User: The target is a DUF1492 domain-containing protein from Lachnoanaerobaculum: MTAKEYLRQLKTLDCLIKAKELEKERLISLAEKVSVSLSEKVQGGSGGGAENAIVDSVDLEKEITADIKKLVELLEEARGFINKLDNERYKAVLSMRYISDMTFETIADTMHYSLGTIHNLHARGLKEFDKVFSEKK

The starting nanobody, numbered sequentially along its chain, is: QVQLVESGGGLVQAGGSLRLSCAASGFTSSNRYMAWFRRAPGKEREFVAAIILSSSDSFYTDSVKGRFTISRDHAKNTVSLQMNSLRPEDTAVYYCATDVGGLIYDYWGQGTRVTVSA

Folding the sequences together gives this model.
């Protein structure tokens, strides 16, 4: 696994958690609509639909909890590797890019460097990260 | 915007207890967890404990398991760290931190100092 692939897991896992949180909200809303229909004696109402949505939402909450734990653990591990780098500019660029999820343009503005300089620091920073990451597996 | 204020630090003898509090404001449904970190003089900041806001599940670094308990008081909108059986190596500035929904980064408080004397 490359340094870049490793660091991208943070964003990938964050996006996965967001997607699961949205699905949980949808399932809860569905369960509420079915329950209202049943209380109003509507034709074709089904208690099975509300019960299935509730069960699915509980299972999804367990997945979300596990994924948040993985994200926090991965975040702390990634910070540890970044902090072992010798170059403070590499630390700053990698932290802003992968921990703070900033665009290269925003990083360049924040550090008062050109976009080309930030891309260069990023490439060099990843090479140094890969050495630390490969040695400490 | 999230704001975090730590309190409850102080001087305590080894074997004693302290309860740290983190008053939080500006939380939304997008905030996922709160964590306590600590920084001893001359050392890097290290993870201590976290609580997942949606489920109240908690987890701890090994050196504090069984001695520290993280908990949430929803009525007061605070997260607490009960620290028991304190040791001199627990001496540090303690910070609370949280994520901001949709982004992978932490907001941090200013810290509260804990000193454990032998």
């Amino acid at each position: 696994m490359t340094a870049k692939e490793y660091l991208r897991q943070l964003k990938t896992l964050d996006c996965l958690i967001k997607a699961k949180e949205l699905e949980k909200e949808r399932l809860i809303s569905l369960a509420e609509k079915v329950s209202v229909s049943l209380s109003e004696k509507v034709q074709g109402g089904s208690g099975g639909g509300a019960e299935n949505a509730i069960v699915d939402s509980v299972d999804l909450e367990k997945e979300i909890t596990a994924d948040i734990k993985k994200l926090v653990e991965l975040l702390e591990e990634a910070r540890g590797f970044i902090n072992k780098l010798d170059n403070e500019r590499y630390k700053a660029v990698l932290s802003m890019r992968y921990i703070s999820d900033m665009t290269f343009e925003t990083i360049a503005d924040t550090m008062h460097y050109s976009l080309g300089t930030i891309h260069n620091l990023h490439a060099r920073g990843l090479k140094e990260f890969d050495k630390v990451f490969s040695e400490k597996k | 915007q999230v704001q975090l204020v730590e309190s409850g630090g102080g001087l305590v003898q080894a074997g004693g207890s302290l309860r740290l509090s983190c008053a939080a404001s500006g939380f939304t449904s997008s905030n996922r967890y709160m964590a306590w970190f600590r920084r001893a003089p001359g050392k890097e900041r290290e993870f201590v404990a976290a609580i997942i806001l949606s489920s109240s599940d908690s987890f701890y670094t090994d050196s504090v398991k069984g001695r520290f308990t993280i908990s949430r008081d929803h009525a007061k909108n605070t997260v607490s760290l009960q620290m028991n059986s304190l040791r001199p190596e627990d001496t540090a500035v303690y910070y609370c931190a949280t994520d901001v929904g949709g982004l992978i980064y932490d907001y941090w408080g200013q810290g509260t100092r804990v000193t454990v004397s032998a």

Advisor: Every structure and binding outcome here comes from prediction rather than experiment.

User: What does Y105F do? The binder's Tyr105, in CDR3, has no steady contact with the target.

Advisor: The variant scores about level with the starting design, which remains the running best. Phe105 rests against the target's Val72, while the binder's Arg32 loses touch with the target's Ile17. The gain and loss may offset each other.

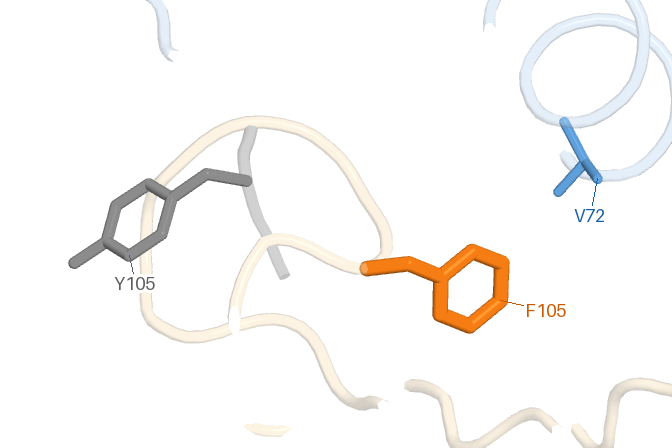
Y105F beside target Val72, with the old binder laid onto the new pose, the old side chain gray, the new one orange and target residues blue. Each close-up shows one of several predicted models, with close polar atoms joined by dashes; some don't hold up in repeat predictions, and the text doesn't count them.

User: In CDR1, Arg32 forms salt bridges with the target's Asp14 and Glu21 and lies against its Ile17 and Ile68. What about R32V?

Advisor: It is a far poorer predicted binder, with no reliable placement on the target. Short, uncharged valine cannot pair with the two acids, which probably explains the drop.

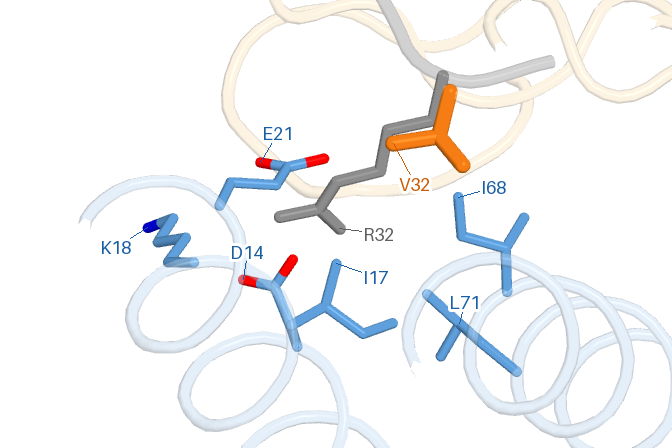
R32V laid onto the earlier pose, near target Asp14, Ile17, Glu21 and Ile68.

User: Suppose R32D comes with Y33L and L103H. Tyr33 in CDR1 touches the target's Ile68 and Val72, and Leu103 in CDR3 touches its Asp101.

Advisor: Together they are expected to hurt badly, and no convincing complex emerges. Aspartate would face the acids that arginine pairs with, so repulsion is plausible, though the other replacements could share the blame.

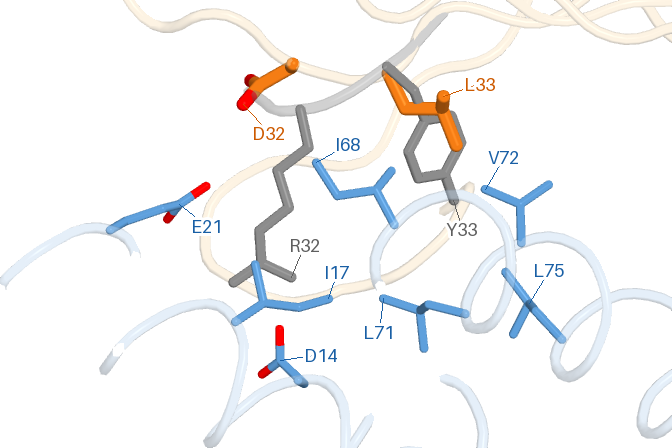
R32D and Y33L laid onto the earlier pose, near target Asp14, Glu21, Ile68 and Val72.

User: Ile52 in CDR2 sits against the target's Thr65 and Ile68. How does I52V fare?

Advisor: It scores far below the running best, and its position on the target is uncertain. Losing one carbon might loosen the packing, but the contacts do not explain so large an effect.

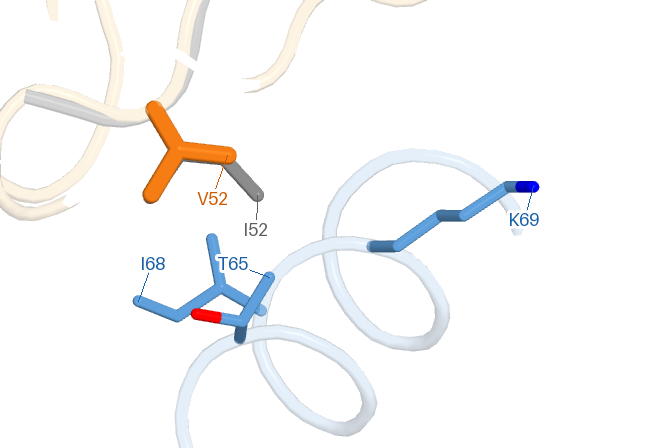
I52V laid onto the earlier pose, near target Thr65, Ile68 and Lys69.

User: And S58A in CDR2, with L103P and Y105F? Of the old residues, only Leu103 has a steady partner, the target's Asp101.

Advisor: Predicted binding is essentially unchanged, so the starting design stays. Pro103 meets the target's Asp14 and Asp101, Phe105 meets its Leu75, and Ala58 has no lasting contact. The binder's Arg32 loses its salt bridge to the target's Glu21, perhaps cancelling the added packing.

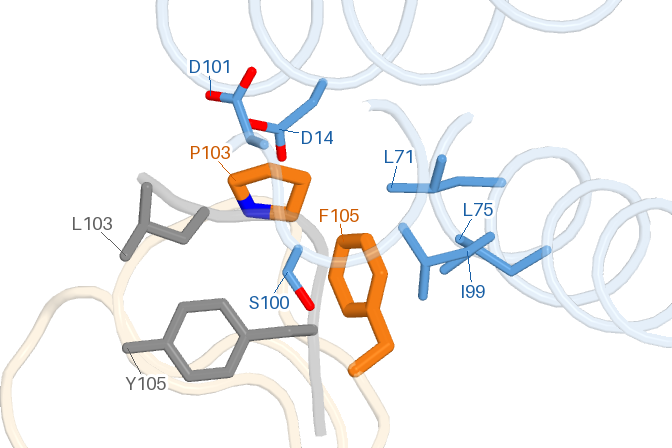
L103P and Y105F with target Asp14, Leu75 and Asp101.

User: What if Y105F is paired with D106S? Neither of these CDR3 residues engages the target steadily.

Advisor: The pair is predicted to weaken binding, and the binder cannot be placed with confidence. Since Y105F alone is neutral, D106S appears unhelpful in this setting, for reasons the contacts leave open.

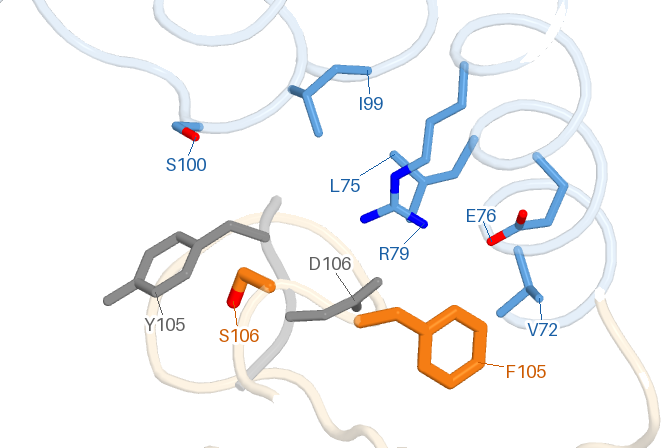
Y105F and D106S laid onto the earlier pose, near target Val72, Arg79 and Ser100.

User: How about I52F, G102H and Y105H? Ile52 touches the target's Thr65 and Ile68, Gly102 in CDR3 grazes its Asp14, and Tyr105 has no steady partner.

Advisor: This is a much poorer predicted binder, with no dependable pose. Rings at 52 and 102 may crowd the interface, but their effects cannot be separated from that of Y105H.

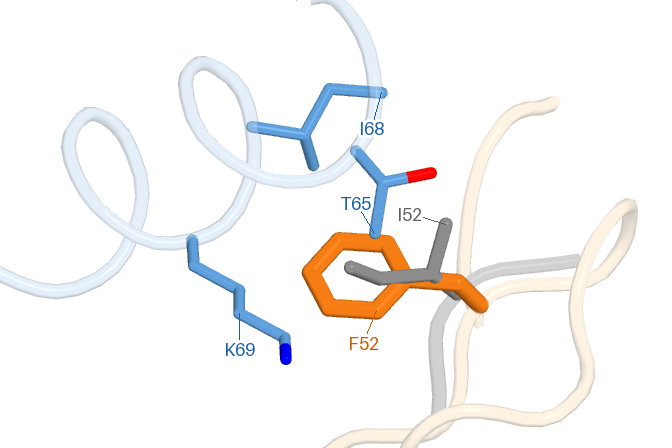
I52F with target Thr65, Ile68 and Lys69.

User: What does R32S do to the position that bridges the target's Asp14 and Glu21?

Advisor: It is expected to hurt severely, leaving no trustworthy complex. Serine is polar, yet it fares like valine, which suggests that arginine's reach and positive charge are what matter.

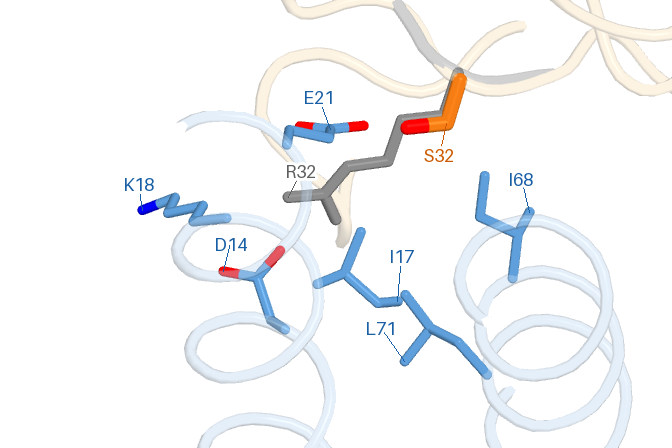
R32S laid onto the earlier pose, near target Asp14, Ile17 and Glu21.

User: Take Y33P, I104P and Y105L. Tyr33 rests on the target's Ile68 and Val72, Ile104 in CDR3 brushes its Leu75, Ile99 and Ser100, and Tyr105 has no firm contact.

Advisor: The variant scores far below the running best and finds no clear binding position. Removing the ring at 33 may cost hydrophobic packing, and two prolines could distort the loops. No single cause is isolated.

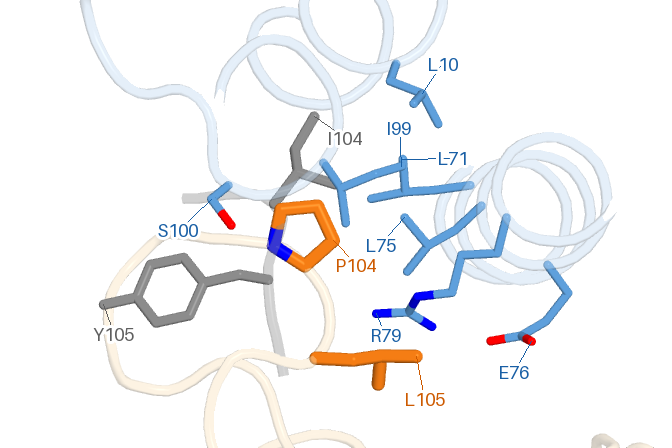
I104P and Y105L laid onto the earlier pose, near target Leu75, Ile99 and Ser100.

User: What happens with I52V and D106S together? Ile52 lies against the target's Thr65 and Ile68, while Asp106 has no steady contact.

Advisor: This is a better predicted binder, and it becomes the running best with both replacements. Val52 keeps the same two partners, and Ser106 gains none. The contacts do not explain why D106S helps alongside I52V when I52V alone does so poorly. Valine evidently can fit here, and each replacement's effect seems to depend on the rest of the sequence.

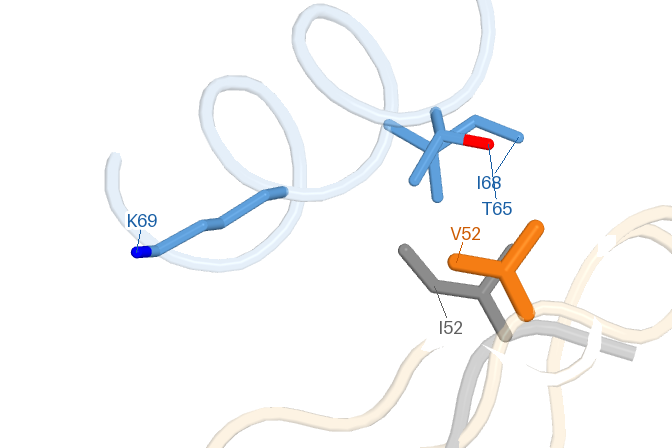
I52V with target Thr65, Ile68 and Lys69.

User: On that design, what about V100G, I104G and Y105F in CDR3? Val100 has no steady contact, Ile104 now presses on the target's Ile99 and Ser100, and Tyr105 skims its Val72, Glu76 and Arg79.

Advisor: The set is predicted to strengthen binding, and all three join the running best. Gly100 has no steady partner, Gly104 lightly touches the target's Leu75 and Ile99, and Phe105 settles on its Val72. The binder's Leu103 gains the target's Leu71 and Leu75. Meanwhile the binder's Arg32 leaves the target's Ile17 and Ile68, and its salt bridge to Glu21 becomes simple packing. The glycines may let CDR3 fit closer to the hydrophobic surface, though the credit belongs to the whole set.

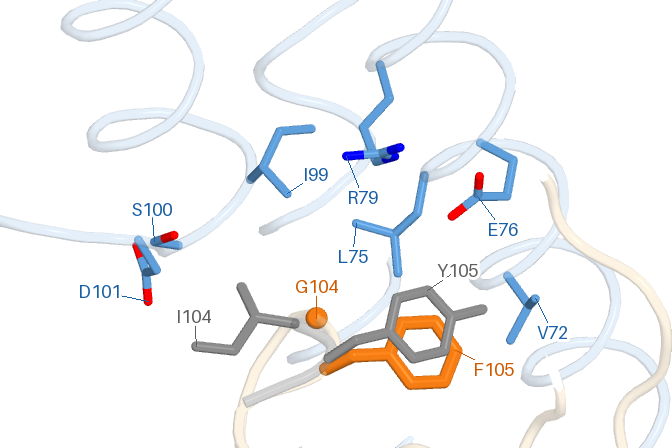
Y105F and I104G with target Val72, Leu75, Ile99 and Ser100.

User: Leu103 now contacts the target's Leu10, Asp14, Leu71, Leu75 and Asp101, and Phe105 its Val72. What do L103W and F105R do?

Advisor: They are expected to hurt. Trp103 spreads over the target's Leu10, Lys11, Asp14, Tyr98, Ile99 and Asp101, with a backbone hydrogen bond to Asp14 and another hydrogen bond to Asp101. Arg105 lies against the target's Ser100. These positions give up the target's Leu71, Val72 and Leu75, however, and that hydrophobic packing may be worth more than the new bonds.

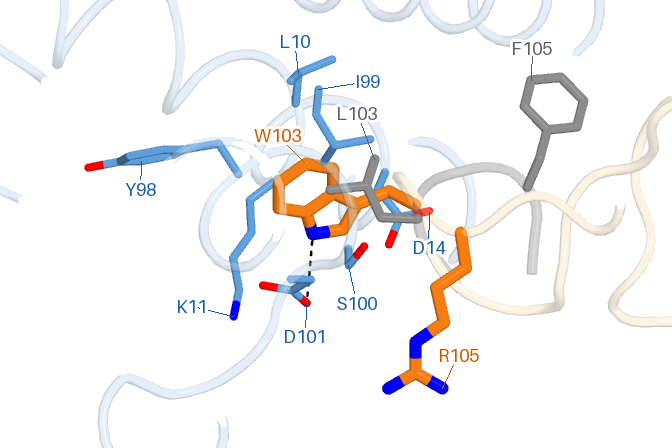
L103W and F105R with target Leu10, Asp14, Tyr98, Ser100 and Asp101.

User: And L103P alone, replacing that same leucine?

Advisor: It scores above the running best and takes its place. Pro103 keeps the target's Leu10, Asp14 and Asp101 while releasing Leu71 and Leu75, which the binder's Tyr33 and Phe105 respectively pick up. Phe105 also forms a backbone-to-backbone hydrogen bond with the target's Ile99. Proline probably holds the loop in a useful shape. That may depend on the replacements now in place, since the earlier variant containing L103P shows no gain.

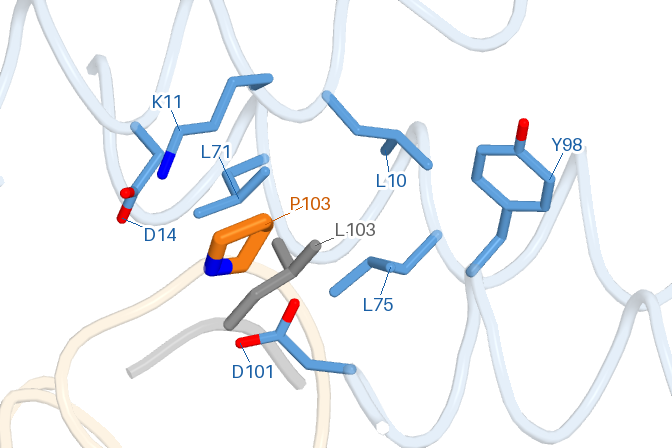
L103P with target Leu10, Asp14, Leu71, Leu75 and Asp101.

User: Consider R32H, V52Q and F59D. Arg32 pairs with the target's Asp14 and touches its Glu21, Val52 meets its Thr65 and Ile68, and Phe59 in CDR2 covers its Lys69 and Val72.

Advisor: The combination is predicted to weaken binding sharply, and no credible pose remains. Histidine is shorter than arginine and mostly neutral, while glutamine and aspartate bring polar groups to sites of nonpolar packing. Any of these could contribute.

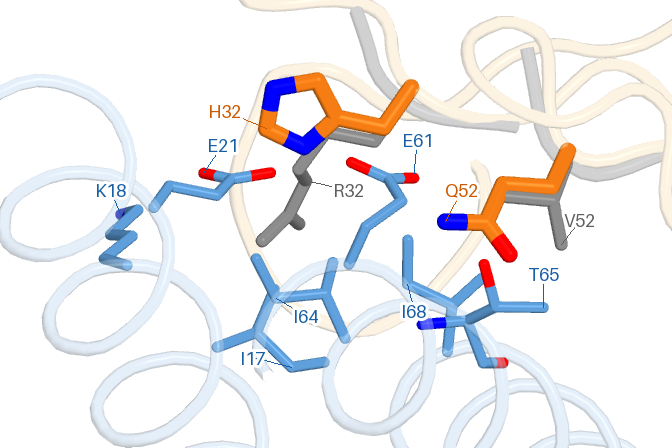
R32H and V52Q laid onto the earlier pose, near target Glu21, Thr65 and Ile68.

User: What of Y33P, P103L and F105L? Tyr33 touches the target's Ile68, Leu71 and Val72, and Pro103 its Leu10, Asp14 and Asp101. Phe105 covers its Val72 and Leu75 and bonds to Ile99.

Advisor: The result is a far poorer predicted binder whose placement is unresolved. Leucine at 103 is tolerated in earlier designs, so reverting it may be only part of the cost. Losing both aromatic rings from the hydrophobic patch plausibly adds to it.

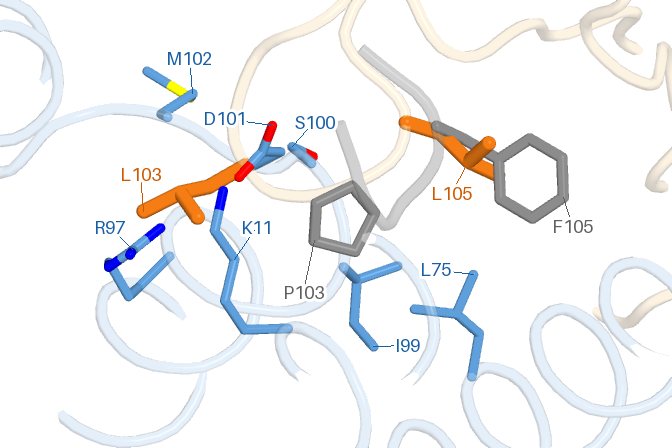
P103L and F105L laid onto the earlier pose, near target Leu75, Ile99 and Asp101.

User: Gly104 only grazes the target's Leu75, Tyr98 and Ile99. How does G104R do?

Advisor: It scores far below the running best. Arg104 presses on the target's Leu75, Ile99 and Ser100, and the binder's Ser55 gains a backbone hydrogen bond to the target's Glu61. But the binder's Phe105 and Ser106 lose the hydrogen bonds they make in the running best to the target's backbone at Ile99 and Ser100. Fitting in a long side chain probably displaces the loop.

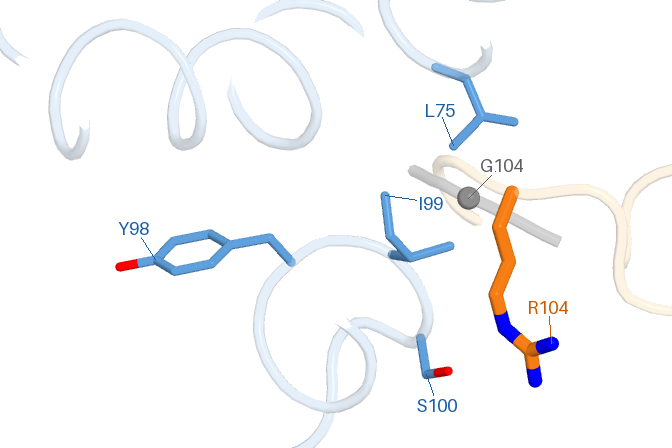
G104R with target Leu75, Tyr98, Ile99 and Ser100.

User: What about G104L with S106Y, replacing that glycine and the serine bonded to the target's Ser100?

Advisor: These are expected to hurt greatly. Leu104 reaches the target's Leu10 and Leu71, but Tyr106 has no stable contact. The binder's Tyr33 leaves Leu71, and the binder's Arg45 and Gly101 lose backbone hydrogen bonds to the target's Arg79 and Lys18. Such scattered losses suggest that the added bulk shifts the binder.

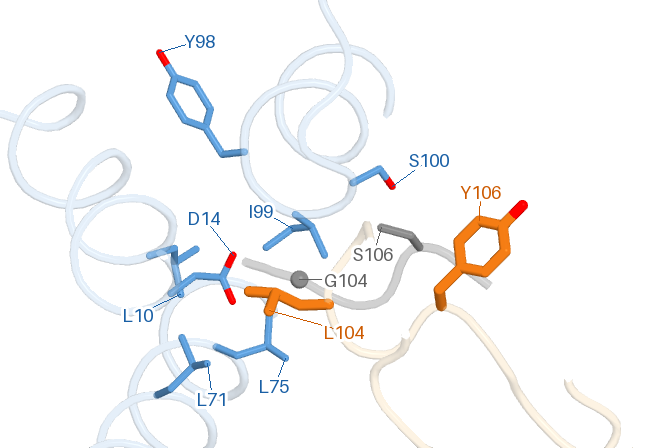
G104L and S106Y with target Leu10, Leu71 and Ser100.

User: And G104L with F105I? Gly104 makes only light contact, while Phe105 holds the target's Val72, Leu75 and Ile99.

Advisor: This pair is predicted to weaken binding greatly. Leu104 lies against the target's Leu10, Leu71 and Leu75, and Ile105 against only its Ser100. The hydrogen bonds to the target's Ile99, Ser100 and Arg79 disappear, as does the contact of the binder's Tyr33 with Leu71. F105I may contribute, but bulk at 104 is common to all three variants that replace this glycine.

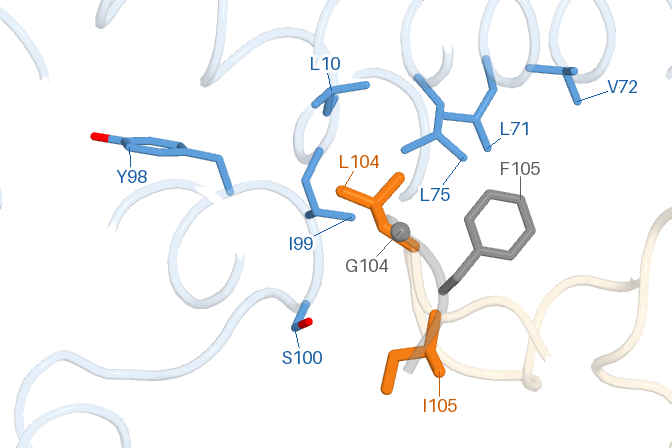
G104L and F105I with target Leu10, Leu71, Leu75, Ile99 and Ser100.

User: Which design comes out best overall?

Advisor: The one carrying I52V, V100G, L103P, I104G, Y105F and D106S is a far better predicted binder than the start, with a confidently modelled interface: QVQLVESGGGLVQAGGSLRLSCAASGFTSSNRYMAWFRRAPGKEREFVAAIVLSSSDSFYTDSVKGRFTISRDHAKNTVSLQMNSLRPEDTAVYYCATDGGGPGFSYWGQGTRVTVSA

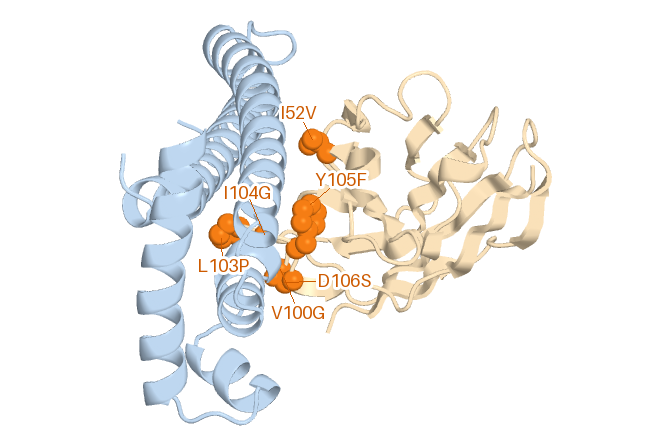
The whole final complex, with the target pale blue, the binder pale orange and side chains that differ from the start as orange spheres.

User: What does this target want from a binder?

Advisor: The predictions favor a long, positive side chain at binder position 32, where arginine pairs with the target's Asp14. They also favor aromatic cover for the target helix from Ile68 to Glu76, supplied by Tyr33, Phe59, Phe105 and the framework's Phe37 and Phe47. Position 52 suits a branched nonpolar residue, with valine favored only alongside Ser106. Nearby, the binder's Ser54 and Ser55 hydrogen-bond to the target's Glu61 and Thr65, though no variant tests these two serines or the framework rings.

In CDR3, the favored arrangement is proline at 103 and glycine at 104, with Phe105 and Ser106 bonding to the target's backbone at Ile99 and Ser100. The predictions argue against short or acidic residues at 32 and against bulk at 104 in this reshaped loop. Less directly, combined replacements argue against proline at 33, polar residues at 52 and 59, and losing the ring at 105. Extra contacts are not expected to help when they displace the hydrophobic packing and backbone bonds already there.